The target was a bacterial ABC-type ATPase with a predicted acetyltransferase domain, possibly represented here by a single domain.

Target sequence: MGKRLSKKVKFLLQKSRESALLAVEIYNKPNMTFRSGGYIVLMIIAWTSLFHAIFERQKVKYFYKNKGGRYIRVDSEKKAWELKKCLNKYFKNNNPPERKNL

Starting minibinder, the first template: QRRRFRLTDGIDIVVEDFDGDEPEPEARGYVPEVDEDGRPLIYVVFAKNSPLRRSLVALLEALEAFEQ

In silico complex, binder last:
């Protein structure tokens, strides 16, 4: 029962895993003076995709709406929450200190 | 501390911290290794108490827990 994941949830999890892999590969790249910057950007993408997967499984609509209640769109796609918004929504009532420092 | 995580079907990541002299970049796990069963491993080593390590470990733990 707990093993079934939707196709969209699986896609979001895979995106998170691949972004984390790229982050590690960049961090390990020799002769790179600002590898931590590339690492951080890719880790932000990985975390955001993980939160989107969590919200998708919970059937939370993780997209911005305008004042009229319609979804805001960028290039014909709904504008999804960035990491900061995801963190605020996820930790509203459960606020462990370590997760705030991400 | 050394932590090992399944990242993809074909690759595990080993996360370590380092409390001594900084290793050469190649020694930081840029070159993949294999375990005793031939499974590819990617090592990543962080400075002691690095927030970059903390974020990665937290992410990998959450990914494992998601499917549990």
């Amino acid at each position: 029962m707990g093993k079934r994941l939707s196709k969209k949830v699986k896609f979001l999890l895979q995106k998170s895993r691949e972004s984390a892999l790229l982050a590690v590969e960049i961090y390990n790249k020799p002769n790179m003076t600002f590898r931590s910057g590339g690492y951080i950007v890719l880790m932000i993408i990985a975390w955001t995709s993980l939160f989107h997967a969590i919200f998708e499984r919970q059937k939370v609509k993780y997209f911005y709406k305008n004042k009229g209640g319609r979804y805001i769109r960028v290039d014909s796609e709904k504008k999804a929450w960035e990491l900061k918004k995801c963190l605020n929504k996820y930790f509203k009532n459960n606020n462990p200190p370590e997760r705030k420092n991400l | 501390q050394r932590r090992r995580f399944r990242l993809t079907d074909g690759i595990d990541i080993v996360v370590e911290d380092f409390d001594g002299d900084e290793p050469e970049p190649e020694a930081r796990g840029y070159v993949p290794e294999v375990d005793e069963d031939g499974r590819p491993l990617i090592y990543v080593v962080f400075a002691k108490n690095s927030p970059l390590r903390r974020s990665l470990v937290a992410l990998l733990e959450a990914l494992e827990a998601f499917e549990q």

All structures and binding changes described here were computed predictions, and none was measured at the bench.

## Variant 1: positions 29 and 30

Swapping G to Y at position 29 and Y to S at position 30 left predicted binding about the same. In this binder loop, the backbone of G29 had hydrogen-bonded to target N28, and Y30 had rested against target K29. The new tyrosine only grazed target N28 and P30, and the serine found no lasting partner. The original loop contacts therefore seemed dispensable, and the template was kept.

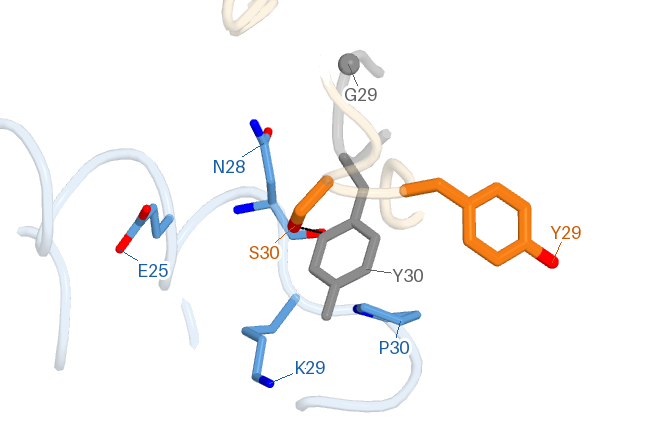
G to Y at position 29 and Y to S at position 30 near target E25, N28, K29 and P30, with the old binder laid onto the new pose, old side chains gray, new ones orange and target residues blue. These views use one predicted model apiece and draw its polar contacts as dashes; the discussion ignores those that don't recur across predictions.

## Variant 2: positions 13 and 56

With I to M at position 13 and L to A at position 56, the modelled interaction got weaker. Methionine preserved the binder strand's contact with target V24. In the binder helix, L56 had lain against target V24 and M43, whereas alanine hardly reached Y39 and M43. Shortening the side chain probably left this hydrophobic patch underfilled, although the methionine may have contributed.

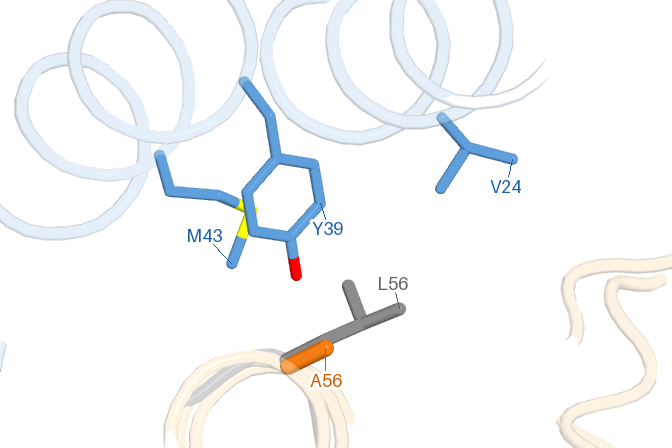
L to A at position 56, with target V24, Y39 and M43.

## Variant 3: positions 52 and 59

Two helix swaps, L to F at position 52 and L to F at position 59, were predicted to be tolerated, with no clear gain. F52 retained the leucine's contacts with target Y27, Y39 and I40 and added S36. F59 retained target M43, A46, W47 and L50 and extended to S16 and A20. Both sites apparently had room for a ring, but the template did not change.

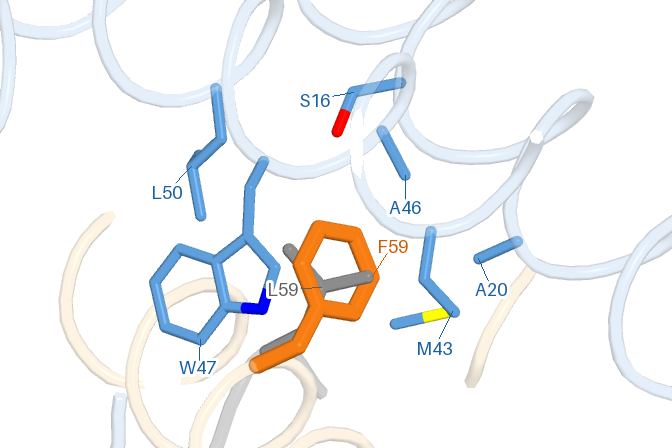
L to F at position 59, with target S16, A20, M43, A46, W47 and L50.

## Variant 4: positions 30 and 59

Pairing Y to E at position 30 with L to F at position 59 made little predicted difference. The phenylalanine again reached target S16 and A20. Despite its opposite charge, glutamate failed to engage target K29 as the tyrosine had, and binder G29 lost its hydrogen bond to target N28. Gains along the helix may have offset losses in the loop.

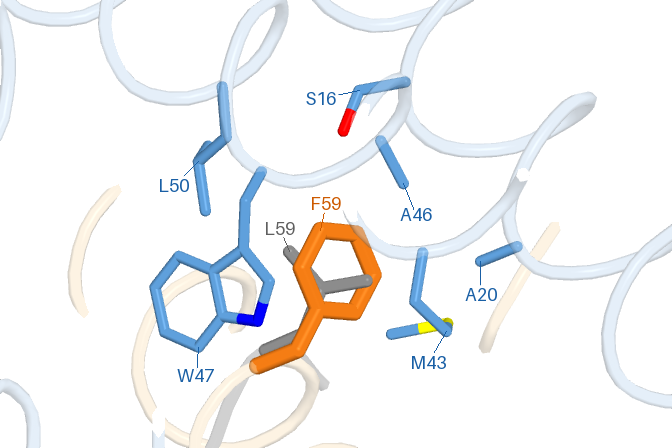
L to F at position 59 among target S16, A20, M43, A46, W47 and L50.

## Variant 5: positions 13 and 66

The combination of I to M at position 13 and F to Q at position 66 brought a large predicted loss, and the binder could no longer be placed reliably. Near the end of the binder helix, F66 had occupied a largely hydrophobic site formed by target L5, V9, L13, A53, I54 and R57. Polar glutamine would replace that ring poorly. It was the likelier cause, since M13 had still met target V24 in variant 2.

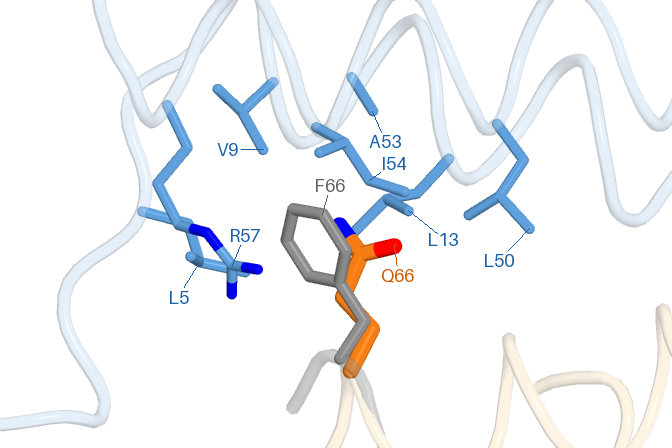
F to Q at position 66, laid onto the template's pose, with target L5, V9, L13, L50, A53, I54 and R57.

## Variant 6: positions 44 and 63

Predicted binding held steady after V to S at position 44 and L to Y at position 63. Serine gave up the valine's strand contacts with target V24 and Y27. In the helix, where L63 had met only target R17, tyrosine also lay against L13, S16 and L50 and hydrogen-bonded to S16 and R17. One swap may have compensated for the other.

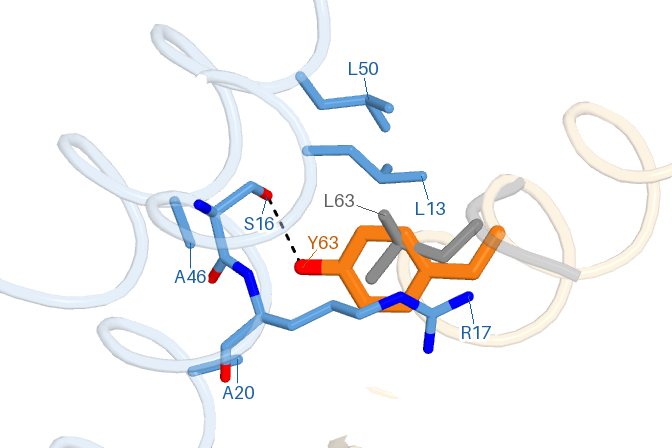
L to Y at position 63, with target L13, S16, R17, A20, A46 and L50.

## Variant 7: positions 30 and 46

Changing Y to L at position 30 and F to V at position 46 was predicted to weaken binding. The binder shifted, bringing residue 30 from target K29 to L21 and E25, and binder L7 and G29 lost their backbone hydrogen bonds to the target. Valine lost the strand's hold on target Y27 and Y39. Because earlier swaps at position 30 had been tolerated, removing F46 from these aromatic neighbours was the more plausible cause.

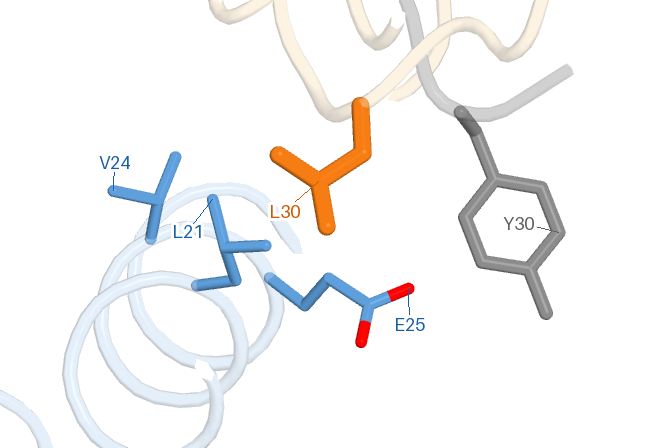
Y to L at position 30, with the old binder laid onto the new pose, beside target L21, V24 and E25.

## Variant 8: positions 7 and 63

L to H at position 7, together with L to F at position 63, produced neither a predicted gain nor a loss. In the binder's first strand, L7 had touched target R17 and L21, with a backbone hydrogen bond to R17. Histidine hydrogen-bonded to R17 but let go of L21. F63 spread from target R17 to L13, S16 and L50, while binder L59 lost target A46, suggesting an even exchange.

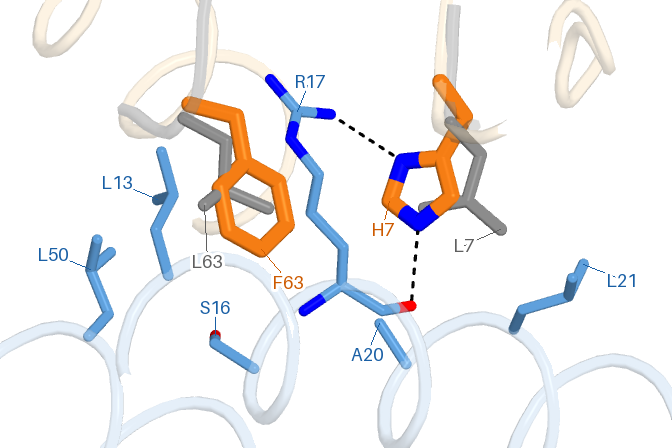
L to F at position 63 and L to H at position 7, with target L13, S16, R17, A20, L21 and L50.

## Variant 9: positions 7 and 66

Swapping L to T at position 7 and F to E at position 66 was predicted to be severely damaging. No trustworthy arrangement of the complex emerged. Threonine offered less nonpolar surface to target R17 and L21, and glutamate would bring a charge into the hydrophobic site of F66, despite target R57 nearby. The resemblance to variant 5 pointed to position 66, though neither variant isolated it.

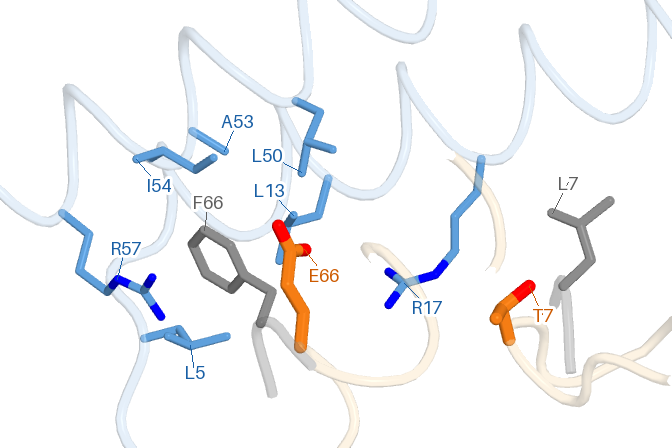
F to E at position 66 and L to T at position 7, laid onto the template's pose, with target L5, L13, R17, L50, A53, I54 and R57.

## Variant 10: positions 55 and 56

A predicted loss followed S to L at position 55 and L to K at position 56. Leucine exchanged the serine's hydrogen bond to target W47 for a backbone one and lay against M43 and W47. Lysine kept target V24 and M43, added Y39 and hydrogen-bonded to the backbone of A20. These additions may not have repaid the cost of burying a charge. As in variant 2, the result was consistent with a preference for leucine at position 56.

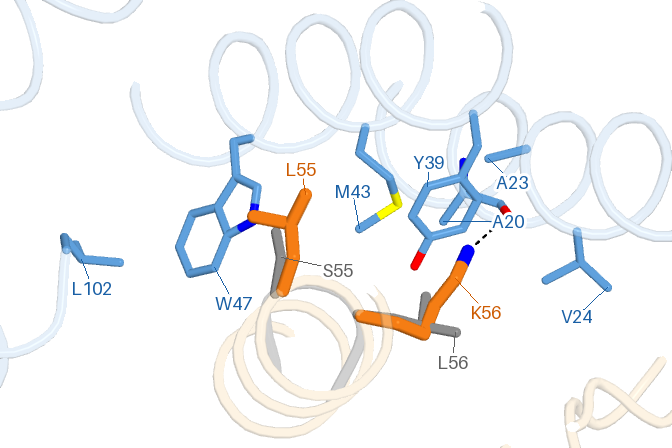
L to K at position 56 and S to L at position 55, with target A20, A23, V24, Y39, M43, W47 and L102.

## Variant 11: positions 44 and 59

With V to R at position 44 and L to E at position 59, the modelled interaction became far weaker and the binder's placement uncertain. V44 had faced target V24 and Y27, while L59 had sat among target M43, A46, W47 and L50. Both swaps put charge against nonpolar surfaces, and either could have been responsible.

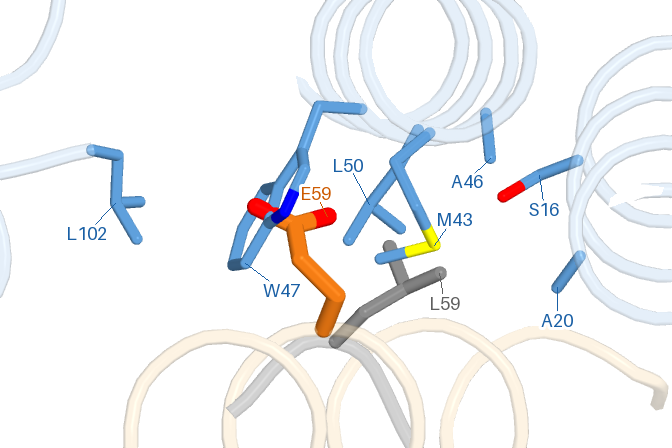
L to E at position 59, laid onto the template's pose, with target S16, A20, M43, A46, W47, L50 and L102.

## Variant 12: positions 28 and 58

R to Q at position 28 and A to Y at position 58 were predicted to leave binding essentially unchanged. Binder loop residue 28 made no persistent contact in either form, although neighbouring G29 and Y30 lost theirs. In the helix, tyrosine met only target W47, just as alanine had, so the extra bulk appeared to add little.

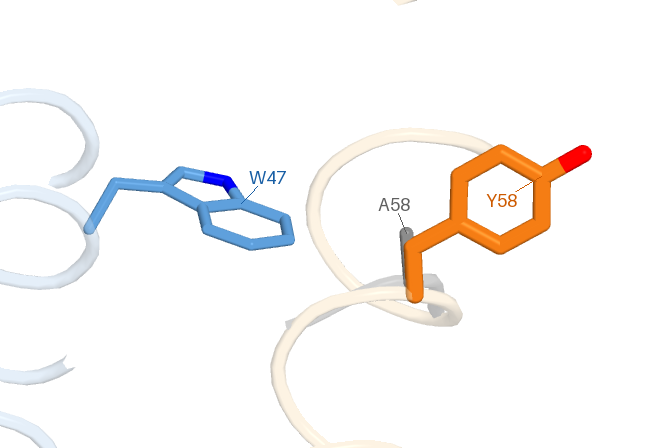
A to Y at position 58, beside target W47.

## Variant 13: positions 26 and 59

E to P at position 26, combined with L to F at position 59, was predicted to strengthen binding. F59 again added target S16 and A20, and binder L7 and I11 gained target A20 and L21, respectively. In the loop, where E26 had made no lasting contact, proline brushed target R35 and binder E24 settled against it. Binder G29 lost its original hydrogen bond to target N28.

Since F59 had brought no net gain in variants 3 and 4, proline may have helped by stiffening the loop, though it was never tested alone. This variant became the template.

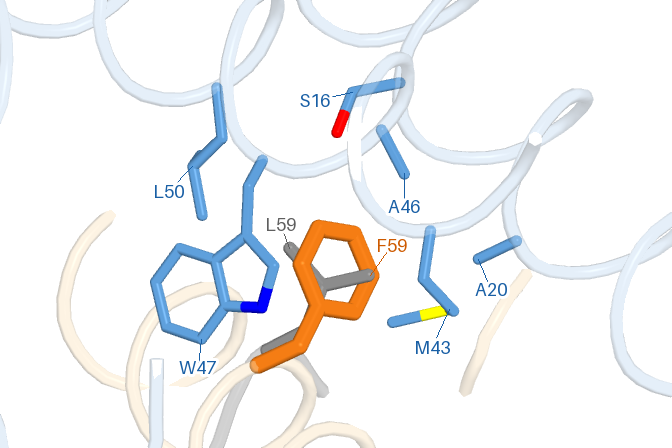
L to F at position 59, surrounded by target S16, A20, M43, A46, W47 and L50.

## Variant 14: positions 7 and 68

On the new template, L to Y at position 7 and Q to W at position 68 were predicted to diminish binding. Tyrosine stayed with target R17 but lost the leucine's contacts with A20 and L21, and binder I11 also parted from L21. The binder's terminal residue stayed free of the target in both forms. A poorer fit at position 7 was thus the simpler explanation.

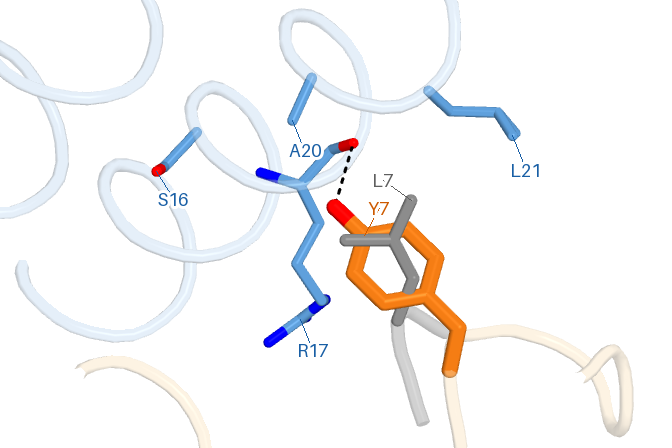
L to Y at position 7, with target S16, R17, A20 and L21.

## Variant 15: positions 28 and 63

The swaps R to L at position 28 and L to P at position 63 caused a large predicted loss, leaving no dependable model of the complex. In this template, binder R28 had touched target N28, and L63 had touched target R17. Proline lacks the amide hydrogen needed within a helix, so it probably distorted the segment carrying F59 and F66, although the loop swap could not be excluded.

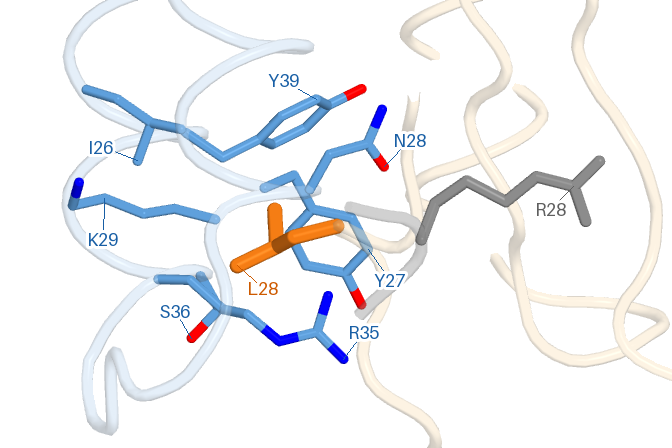
R to L at position 28, laid onto the template's pose, with target I26, Y27, N28, K29, R35, S36 and Y39.

## Variant 16: positions 29 and 58

G to N at position 29 and A to G at position 58 gave a predicted gain. In this template, G29 had been hydrogen-bonded to target N28 backbone to backbone, and asparagine also bonded to N28 through its own backbone. Glycine largely withdrew from target W47 and N101, which alanine had touched. Binder Y30, I42 and V44 gained target N28, V24 and Y27, respectively, while the loop lost contacts with target R35.

The binder may have settled into a better fit, but the contacts did not reveal which swap mattered. Both were carried into the new template.

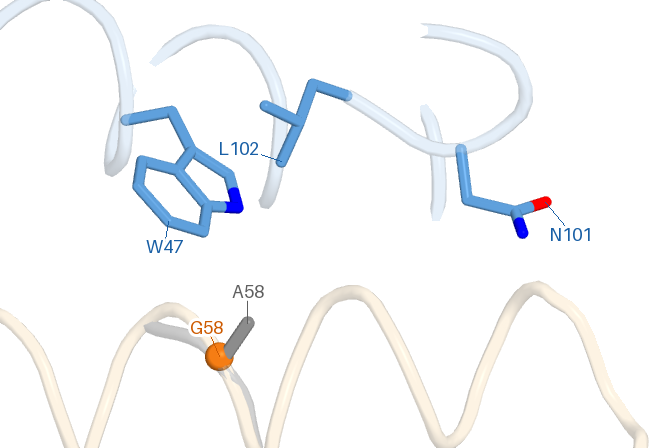
A to G at position 58, with target W47, N101 and L102.

## Variant 17: positions 6 and 63

The modelled interaction got much weaker with R to L at position 6 and L to F at position 63. Binder strand residue 6 had no stable target partner before or after. F63 added target L13 and L50 to R17, but binder L7 lost target A20, N29 its hydrogen bond to target N28, and Y30 its contact with target K29. The ring had been tolerated alongside L59 in variant 8 and may now have crowded F59, though this did not readily explain so large a loss.

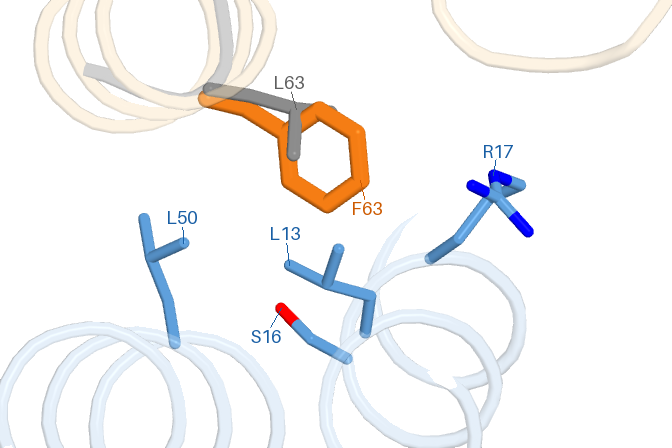
L to F at position 63, with target L13, S16, R17 and L50.

## Variant 18: positions 24 and 63

E to I at position 24 with L to F at position 63 was predicted to weaken binding. The loop glutamate had been free of the target, and isoleucine only skimmed target R35. F63 again reached target L13, R17 and L50, while binder I11 and I42 lost target L21 and V24. A second loss with a different accompanying swap suggested that F63 suited this template poorly.

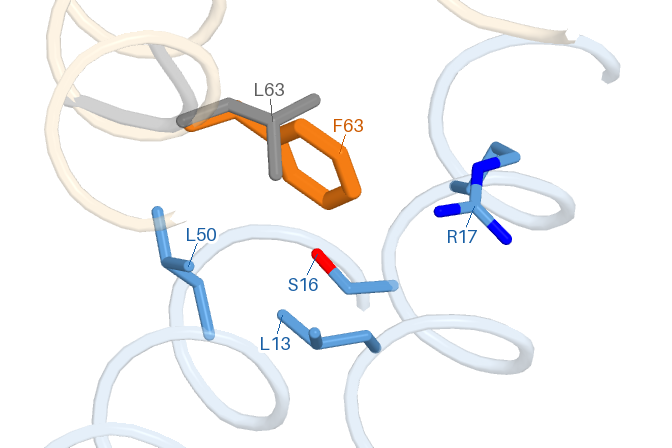
L to F at position 63 against target L13, S16, R17 and L50.

## What the target wanted

The best design was variant 16, whose interface was predicted with confidence. It carried E to P at position 26, G to N at position 29, A to G at position 58 and L to F at position 59.

Final sequence: QRRRFRLTDGIDIVVEDFDGDEPEPPARNYVPEVDEDGRPLIYVVFAKNSPLRRSLVGFLEALEAFEQ

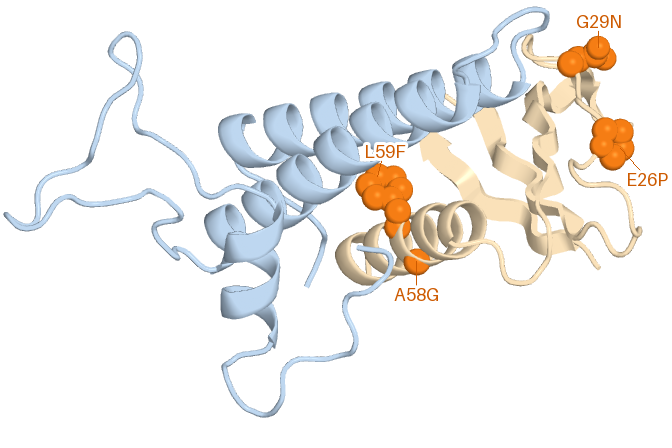
The whole final complex, with the target pale blue, the binder pale orange and side chains that differ from the start as orange spheres.

The predictions favored an unbroken binder helix presenting hydrophobic side chains: leucine or phenylalanine at position 52 against target Y27, Y39 and I40, leucine at 56 against V24 and M43, phenylalanine or leucine at 59 beside W47 and L50, and phenylalanine at 66 between L13 and I54. Binder S55 hydrogen-bonded to target W47, and E67 formed a salt bridge with target R17. From the strands, the favored contacts were binder L7 against target R17, A20 and L21, and binder F46 against target Y27 and Y39. Position 30 was more forgiving, and position 58 needed no bulk.

Because swaps always came in pairs, these preferences remained inferences. The predictions argued against charge at binder positions 44, 56 and 59, polar replacements for F66, smaller side chains at 46 and 56, tyrosine at 7 and proline at 63. With phenylalanine at 59, they favored keeping leucine at 63, even though a ring there touched more of the target.